# Nanobody interface changes against an archaeal DUF2283 protein

The target is a DUF2283 domain-containing protein from Archaea.

Target sequence: MNIKIRTTTKHLQARQEFKTSVKEIMIHEDLLNPKNETIAIGFAQGESSGIIEFTVAEFEKLYNEVKDKMHLIKSFKKFETGGALLFK

Starting nanobody (both chains numbered sequentially): EVKLVESGGGLVQPGGSLRLSCAASGSTSPPFSMGWYRQTPGKQRDLVADIFLFGSTDYGDSVKGRFTISRDNTKNTVYLQMNSLKPEDTAVYYCYGWYPSGLRYWGQGTQVTVSS

Here is the predicted structure of the unmutated complex.
Amino acid sequence: MNIKIRTTTKHLQARQEFKTSVKEIMIHEDLLNPKNETIAIGFAQGESSGIIEFTVAEFEKLYNEVKDKMHLIKSFKKFETGGALLFK
Amino acid sequence: EVKLVESGGGLVQPGGSLRLSCAASGSTSPPFSMGWYRQTPGKQRDLVADIFLFGSTDYGDSVKGRFTISRDNTKNTVYLQMNSLKPEDTAVYYCYGWYPSGLRYWGQGTQVTVSS
């Protein structure tokens, strides 16, 4: 996984770029407040580590956009339903 | 509300072993990750070891192969087994937890001293 961040302000231009690896997909369940549930990606490689956390709505948008574009990815074999199992 | 309590620090000879523990309380959800950073005077905190909710681990290069992190989700406790300790491992070791919704907590730190 490559992460590139470009921040440009009136007085500063900053760039961060690092390579990392997905370690784990995590779910925050909240039976009492389901709208507070989140999906997270734990990443780590070398001296970089962290978490990317999505709301359910953010992840559903990501999933649907990827699903609509899967035909553009020649290296996908027959795994188009694998992502749907993450939402159960 | 979340409280992280470290234990197991102390003085040890080079080549010795210590086991650190960090108990978390005050949250109804488990953290996405828990782990250890260490700090020597005048330096930034460095990653020692990291463990995610379902057991994936990461280590700082200087401790890889000598230290082992583990997690007991039933006790909300993380452990750091430190073997083959070197004088360079002398530092204050801080437990941390990264909780859902971007909440992060730090323990008070425990001193580890490796000296003859």

All structures are computed, and every effect on binding is estimated from those modelled complexes rather than measured.

## CDR1 and neighboring loop positions

The first trial changes the nanobody's Phe32 to Gln and Leu53 to Ile. Phe32 rests against target Met26, His28, Ala40, Ile51 and Glu53, while Leu53 touches target Met26 and hydrogen-bonds through its backbone to target Glu24. The variant is predicted to bind far more weakly, and the starting design remains the current lead. No reliable complex emerges. Losing the aromatic ring or branching residue 53 near its backbone could each be responsible.

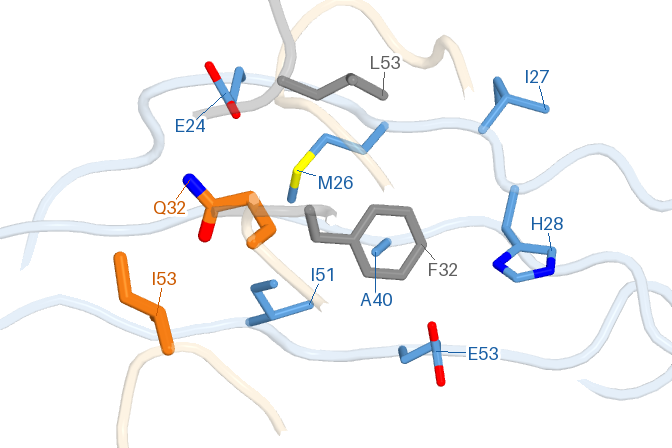
Phe32 to Gln and Leu53 to Ile near target Glu24, Met26, His28 and Ile51, with old side chains gray, new ones orange and target residues blue. Here and below, any dashes link polar atoms that lie close in one sampled model; only those that persist from model to model count as bonds in the text.

Trial 2 pairs Leu53 to Ile with Ser56 to Glu. The nanobody's Ser56 lies against target Lys23 and Glu24 and hydrogen-bonds to both. Computed binding drops sharply, and the pair is discarded. The binding geometry is uncertain. A new carboxylate might be repelled by target Glu24, but Ile53 is an equally possible cause.

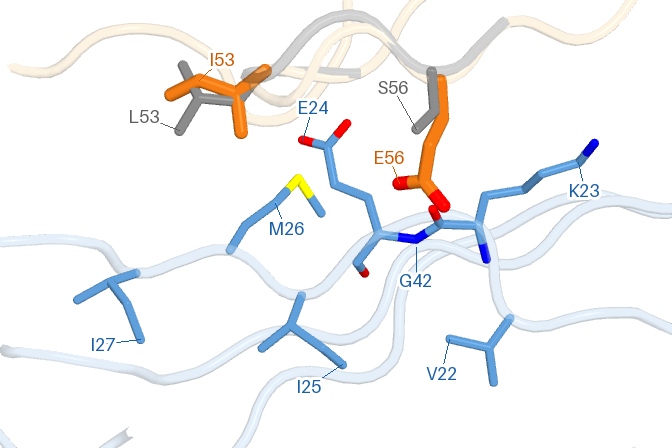
Leu53 to Ile and Ser56 to Glu, overlaid on the earlier pose near target Lys23, Glu24 and Met26.

Trial 3 changes Phe32 to Tyr together with Pro100 to Leu, replacing a CDR3 proline that touches target His28. The calculation strongly disfavors this combination and cannot place it with confidence. The added hydroxyl may crowd the site around the ring, or CDR3 may need the rigidity of proline.

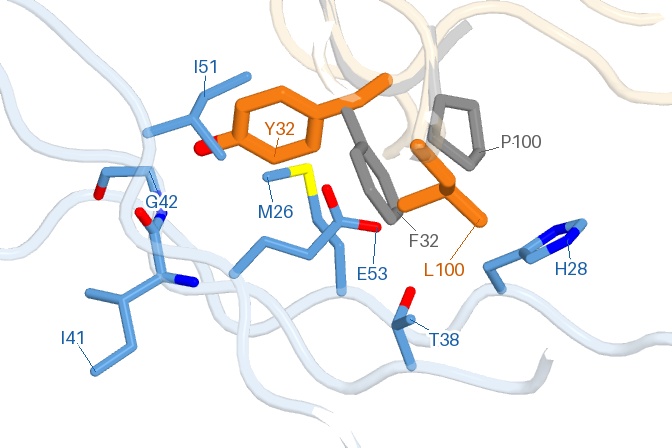
Phe32 to Tyr and Pro100 to Leu, overlaid on the earlier pose near target Met26, His28 and Ile51.

In trial 4, Ser33 to Arg replaces a CDR1 residue that only grazes target Ile51. Predicted affinity is much lower, so the serine stays. With no dependable pose, one can only infer that a long, charged side chain fits poorly beside this hydrophobic target residue.

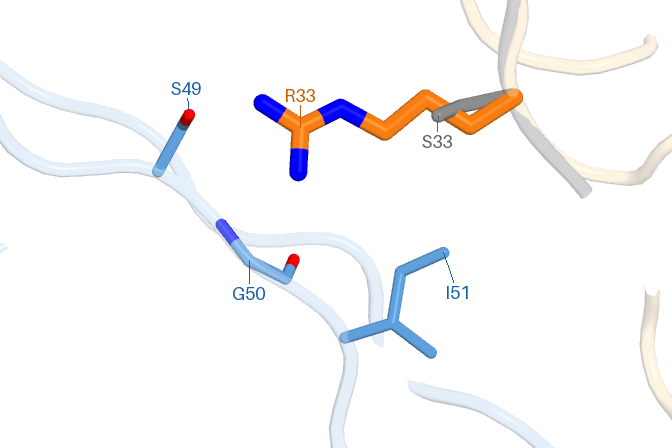
Ser33 to Arg, overlaid on the earlier pose beside target Ser49, Gly50 and Ile51.

## CDR2 along the target strand

Trial 5 combines Leu53 to Tyr, at the contact with target Glu24 and Met26, with Thr57 to Ile, where the nanobody just brushes target Lys23. Computed binding falls steeply, and neither change is kept. The model offers no trustworthy arrangement, and the effects of the two changes cannot be separated.

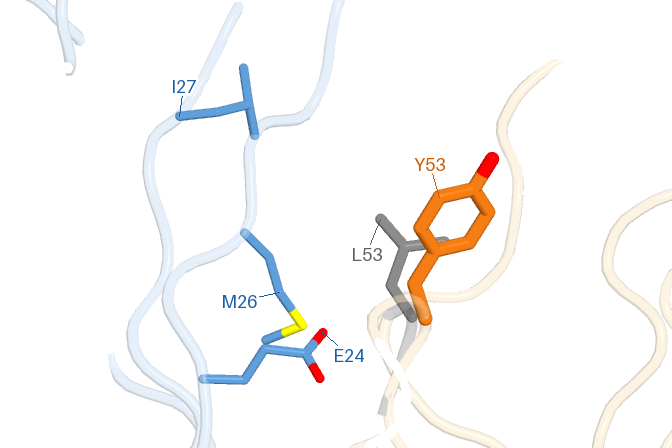
Leu53 to Tyr, overlaid on the earlier pose near target Glu24, Met26 and Ile27.

Trial 6 makes Leu53 to Phe alone, at the same contact with target Met26. This variant is also predicted to bind much more weakly, leaving the current lead in place. It has no credible docked structure. A rigid ring probably fits poorly here, which could also account for the tyrosine result.

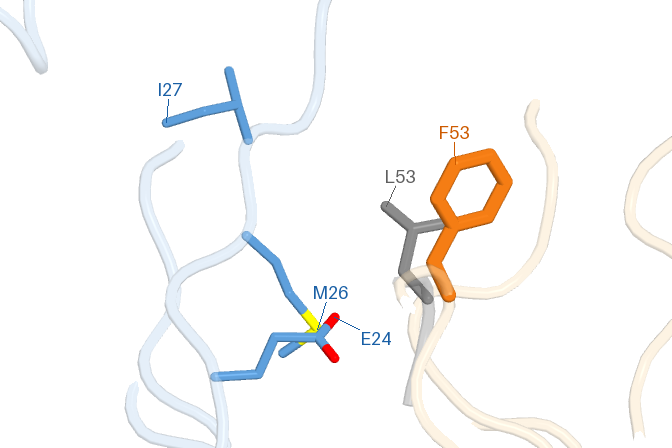
Leu53 to Phe, overlaid on the earlier pose near target Glu24, Met26 and Ile27.

Trial 7 changes Phe52 to Val. The original ring lies across target Lys23, Glu24, Met26 and Gly42. The change is heavily disfavored by the calculation and is dropped. Its pose is unresolved, but valine is likely too short to cover the surface, including the space left open by the target's glycine.

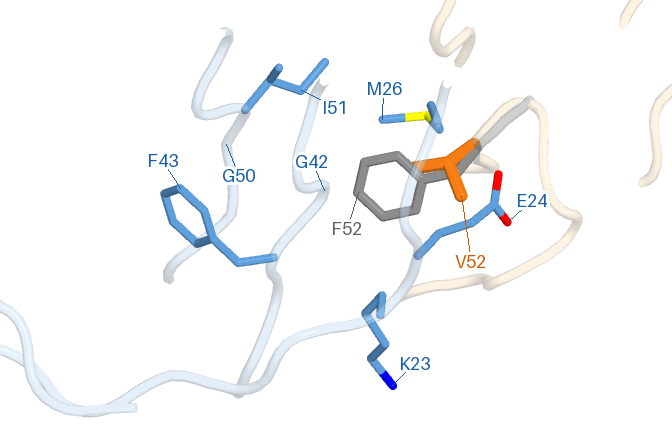
Phe52 to Val, overlaid on the earlier pose near target Lys23, Glu24, Met26 and Gly42.

In trial 8, Phe54 to Tyr alters a residue that touches target Glu24 and Met26 and makes a backbone hydrogen bond to Glu24. Predicted affinity is higher, and this variant becomes the current lead. Tyr54 keeps those interactions, adds contact with target Ile25 and hydrogen-bonds to the backbone of target Ile27. The hydroxyl appears to supply a polar anchor while the ring preserves the existing fit.

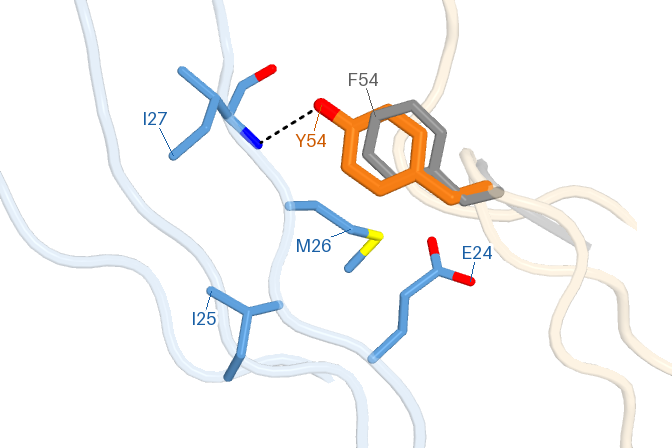
Phe54 to Tyr beside target Glu24, Ile25, Met26 and Ile27.

## Aromatic contacts and their surroundings

Trial 9 makes Phe32 to Trp, on the target patch around Met26 and Ile51, and Asp58 to Glu, next to target Ala44. Computed binding is essentially unchanged, so the current lead stands. Trp32 retains the old contacts and reaches target Ile27. Glu58 forms a salt bridge with target Lys23, touches target Gln45 and hydrogen-bonds to the backbone of target Gly46, while the nanobody's Leu47 meets target Glu47. These additions bring no net benefit, and the contacts do not show why.

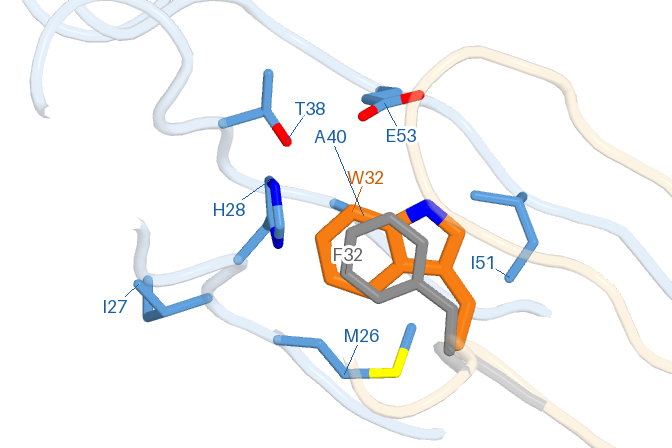
Phe32 to Trp near target Met26, Ile27, His28, Ala40 and Ile51.

Trial 10 changes Tyr54 to Ile, replacing the residue that runs along target Glu24 to Ile27. The variant is predicted to bind far more weakly and is set aside. No convincing complex is found. Isoleucine has neither the flat ring nor the hydroxyl, so it probably loses both packing and the bond to target Ile27.

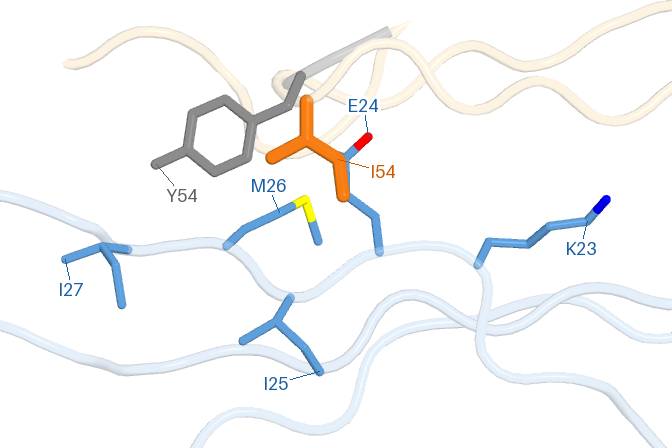
Tyr54 to Ile, overlaid on the earlier pose beside target Glu24, Ile25, Met26 and Ile27.

Trial 11 tests Tyr54 to Trp against the same stretch of target strand. Again computed binding goes down sharply, and Tyr54 is retained. Although the geometry is uncertain, the series suggests that this site suits a single six-membered ring, with the indole too wide or wrongly shaped.

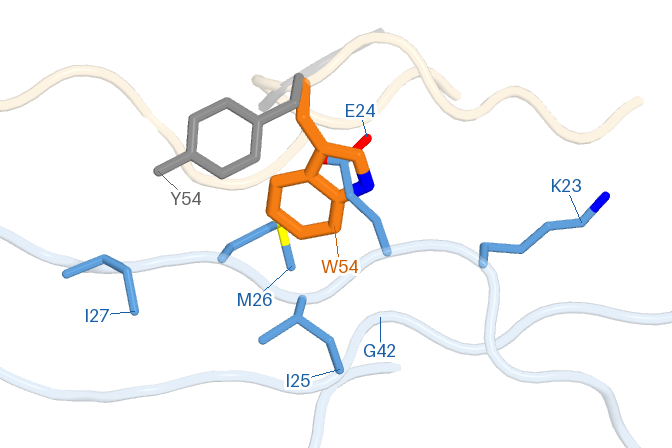
Tyr54 to Trp, overlaid on the earlier pose beside target Glu24, Ile25, Met26 and Ile27.

In trial 12, Phe52 to Glu replaces the ring covering target Lys23, Glu24, Met26 and Gly42. Predicted affinity is far lower, and the phenylalanine stays. The variant cannot be docked reliably. Like valine, glutamate lacks a broad nonpolar face, and any attraction to target Lys23 may be offset by the nearby target Glu24.

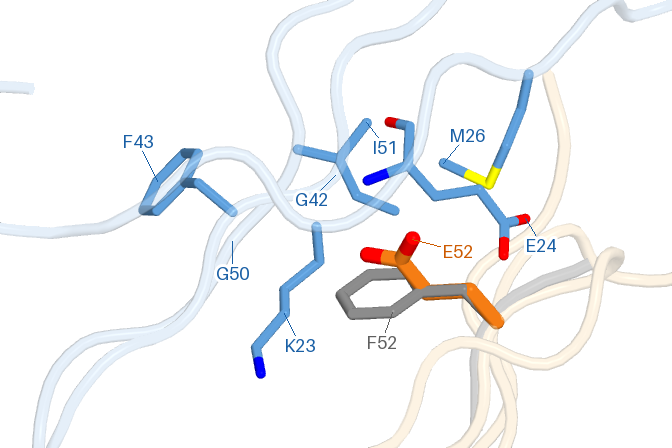
Phe52 to Glu, overlaid on the earlier pose near target Lys23, Glu24, Met26 and Gly42.

Trial 13 combines Ser29 to Thr with Phe32 to His. Ser29 lies at the margin of target His28, which Phe32 also contacts. The calculation disfavors the pair, and it is not carried forward. Thr29 remains marginal, while His32 loses target His28 but keeps the rest of the patch. The smaller, more polar ring is the likelier cause, though it is not tested alone.

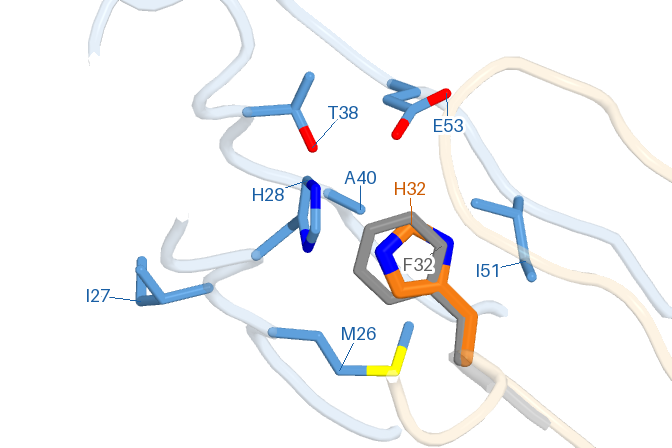
Phe32 to His near target Met26, His28, Ala40, Ile51 and Glu53.

## CDR3 near target His28

Trial 14 changes Ser101 to Tyr, at a position whose backbone hydrogen-bonds to target Glu53. The variant is predicted to bind more tightly and takes over as the current lead. Tyr101 preserves that bond, lies against target His28, Asn36 and Thr38, and hydrogen-bonds to His28 and the backbone of Asn36. Its length and hydroxyl probably let it use a polar surface beyond serine's reach. Elsewhere, the nanobody's Leu47 and the backbone of its Asp61 engage target Glu47, although the two acidic side chains lie close together.

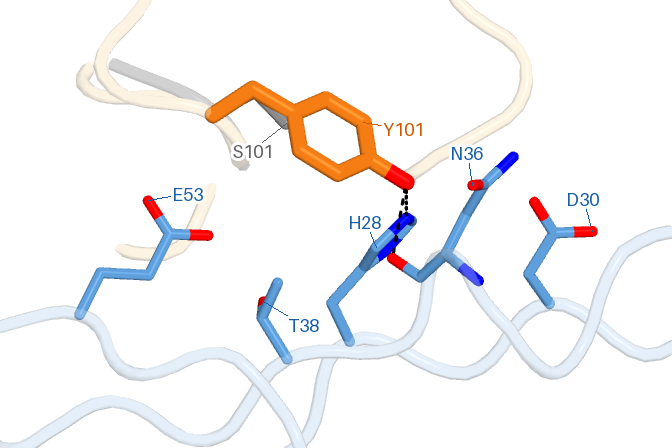
Ser101 to Tyr near target His28, Asn36, Thr38 and Glu53.

## CDR2 and the edges of the interface

Trial 15 makes Ser56 to Thr, within the hydrogen-bond network at target Lys23 and Glu24. Computed binding stays about level, and the change is not adopted. Thr56 keeps the bonds to Glu24 but loses the one to the Lys23 backbone. The nanobody's Asp58 gains a salt bridge with target Lys23 and its Phe52 reaches target Ile51, while its Tyr54 loses contact with target Ile25. These shifts may roughly cancel.

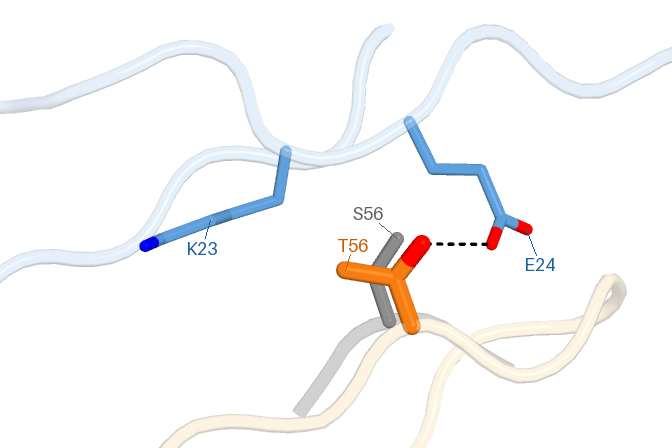
Ser56 to Thr beside target Lys23 and Glu24.

Trial 16 pairs Leu53 to Lys with Asp58 to Asn, at the contacts with target Met26 and Ala44, respectively. The calculation favors the pair, and both changes enter the current lead. Lys53 keeps the leucine's interactions and adds a hydrogen bond to the backbone of target Ile27. Asn58 still touches Ala44 and bonds to the backbone of target Gly46. The nanobody's Thr57 also gains a backbone bond to target Lys23, and its Leu47 reaches target Ser48. Lysine's flexible chain may fit where rings do not, and asparagine can donate a hydrogen bond where aspartate cannot, but neither change can be credited alone.

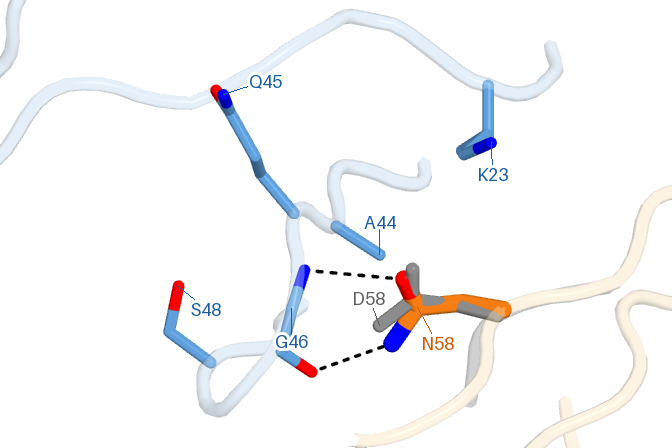
Asp58 to Asn near target Lys23, Ala44, Gln45 and Gly46.

Trial 17 changes Ser56 to Ala, removing the hydroxyl that bonds to target Lys23 and Glu24. Predicted affinity hardly moves, and the current lead keeps its serine. Ala56 loses the side-chain hydrogen bonds but retains contact with both residues and the backbone bond to Glu24. Together with the threonine result, this suggests that backbone placement and modest size matter more than the hydroxyl.

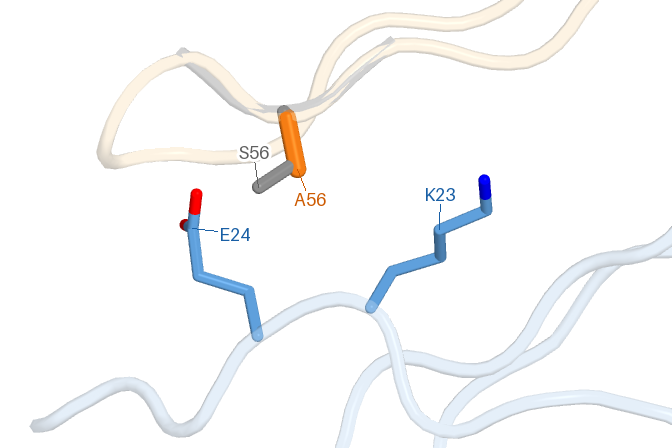
Ser56 to Ala beside target Lys23 and Glu24.

Trial 18 combines Lys53 to Ile with Gly55 to Arg. Both original residues make backbone bonds to target Glu24, and Lys53 also engages target Met26 and Ile27. Computed binding goes down, and the pair is rejected. Arg55 keeps its backbone bond without gaining a salt bridge. Ile53 retains only the Met26 contact, and the nanobody's Tyr54 also loses its bond to target Ile27. Branching at position 53 or the loss of glycine's flexibility may distort the loop.

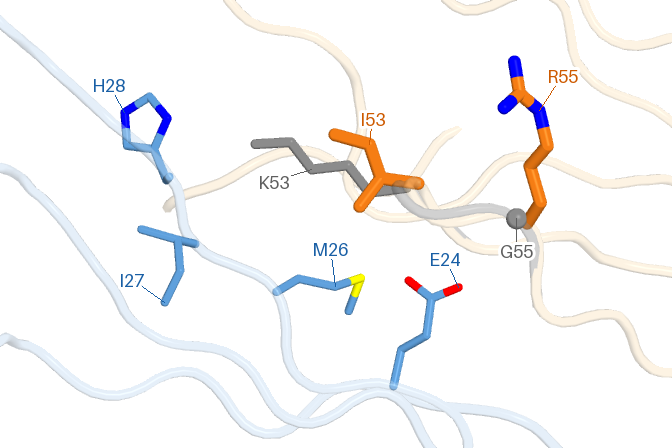
Lys53 to Ile and Gly55 to Arg near target Glu24, Met26 and Ile27.

Trial 19 changes Ser29 to Pro, where CDR1 skims target His28. The variant is predicted to bind about as well as the current lead and does not replace it. Pro29 sits more fully against His28, and the nanobody's Phe52 reaches target Ile51, but these contacts apparently contribute little.

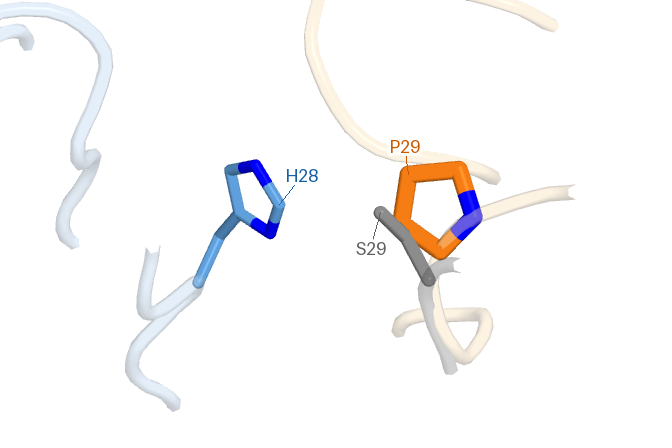
Ser29 to Pro beside target His28.

## The complete interface

The best design comes from trial 16 and carries Leu53 to Lys, Phe54 to Tyr, Asp58 to Asn and Ser101 to Tyr. Its modelled interface is confident, and it is predicted to bind far more tightly than the starting nanobody.

Final sequence: EVKLVESGGGLVQPGGSLRLSCAASGSTSPPFSMGWYRQTPGKQRDLVADIFKYGSTNYGDSVKGRFTISRDNTKNTVYLQMNSLKPEDTAVYYCYGWYPYGLRYWGQGTQVTVSS

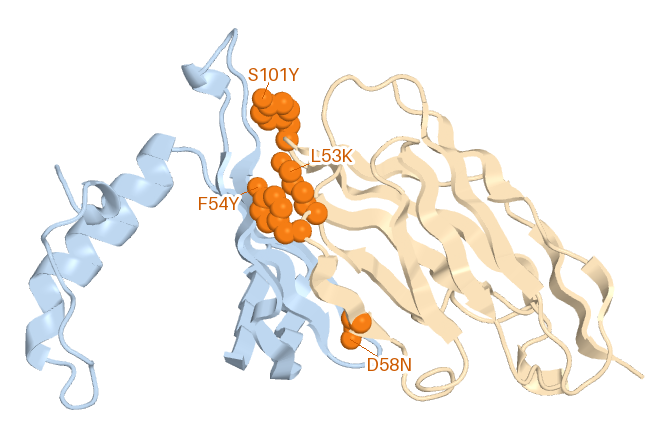
The final complex, with the target pale blue, the nanobody pale orange and side chains that differ from the start as orange spheres.

The predictions favor a nanobody whose CDR2 backbone, from residues 53 to 57, hydrogen-bonds to target Lys23 and Glu24, with aromatic rings around target Met26. Phe52 appears to need its broad nonpolar face, and position 32 suits Phe, with Trp tolerated in one pairing. Position 54 favors Tyr, which reaches the target's Ile27 backbone. In CDR3, Tyr101 adds packing and hydrogen bonds around target His28 and Asn36, while Trp98, never varied, covers target Gly50 and Ile51. Flexible Lys53 and neutral Asn58 are favored together, and position 56 accepts Ser, Thr or Ala.

The calculations argue against Val or Glu at nanobody position 52, Ile or Trp at 54, Phe at 53 and Arg at 33. Every variant with Ile53 is also disfavored, though each carries a second change. The predicted gains all preserve existing packing while adding hydrogen bonds to the target's backbone, whereas extra contacts or salt bridges alone do not ensure higher computed affinity.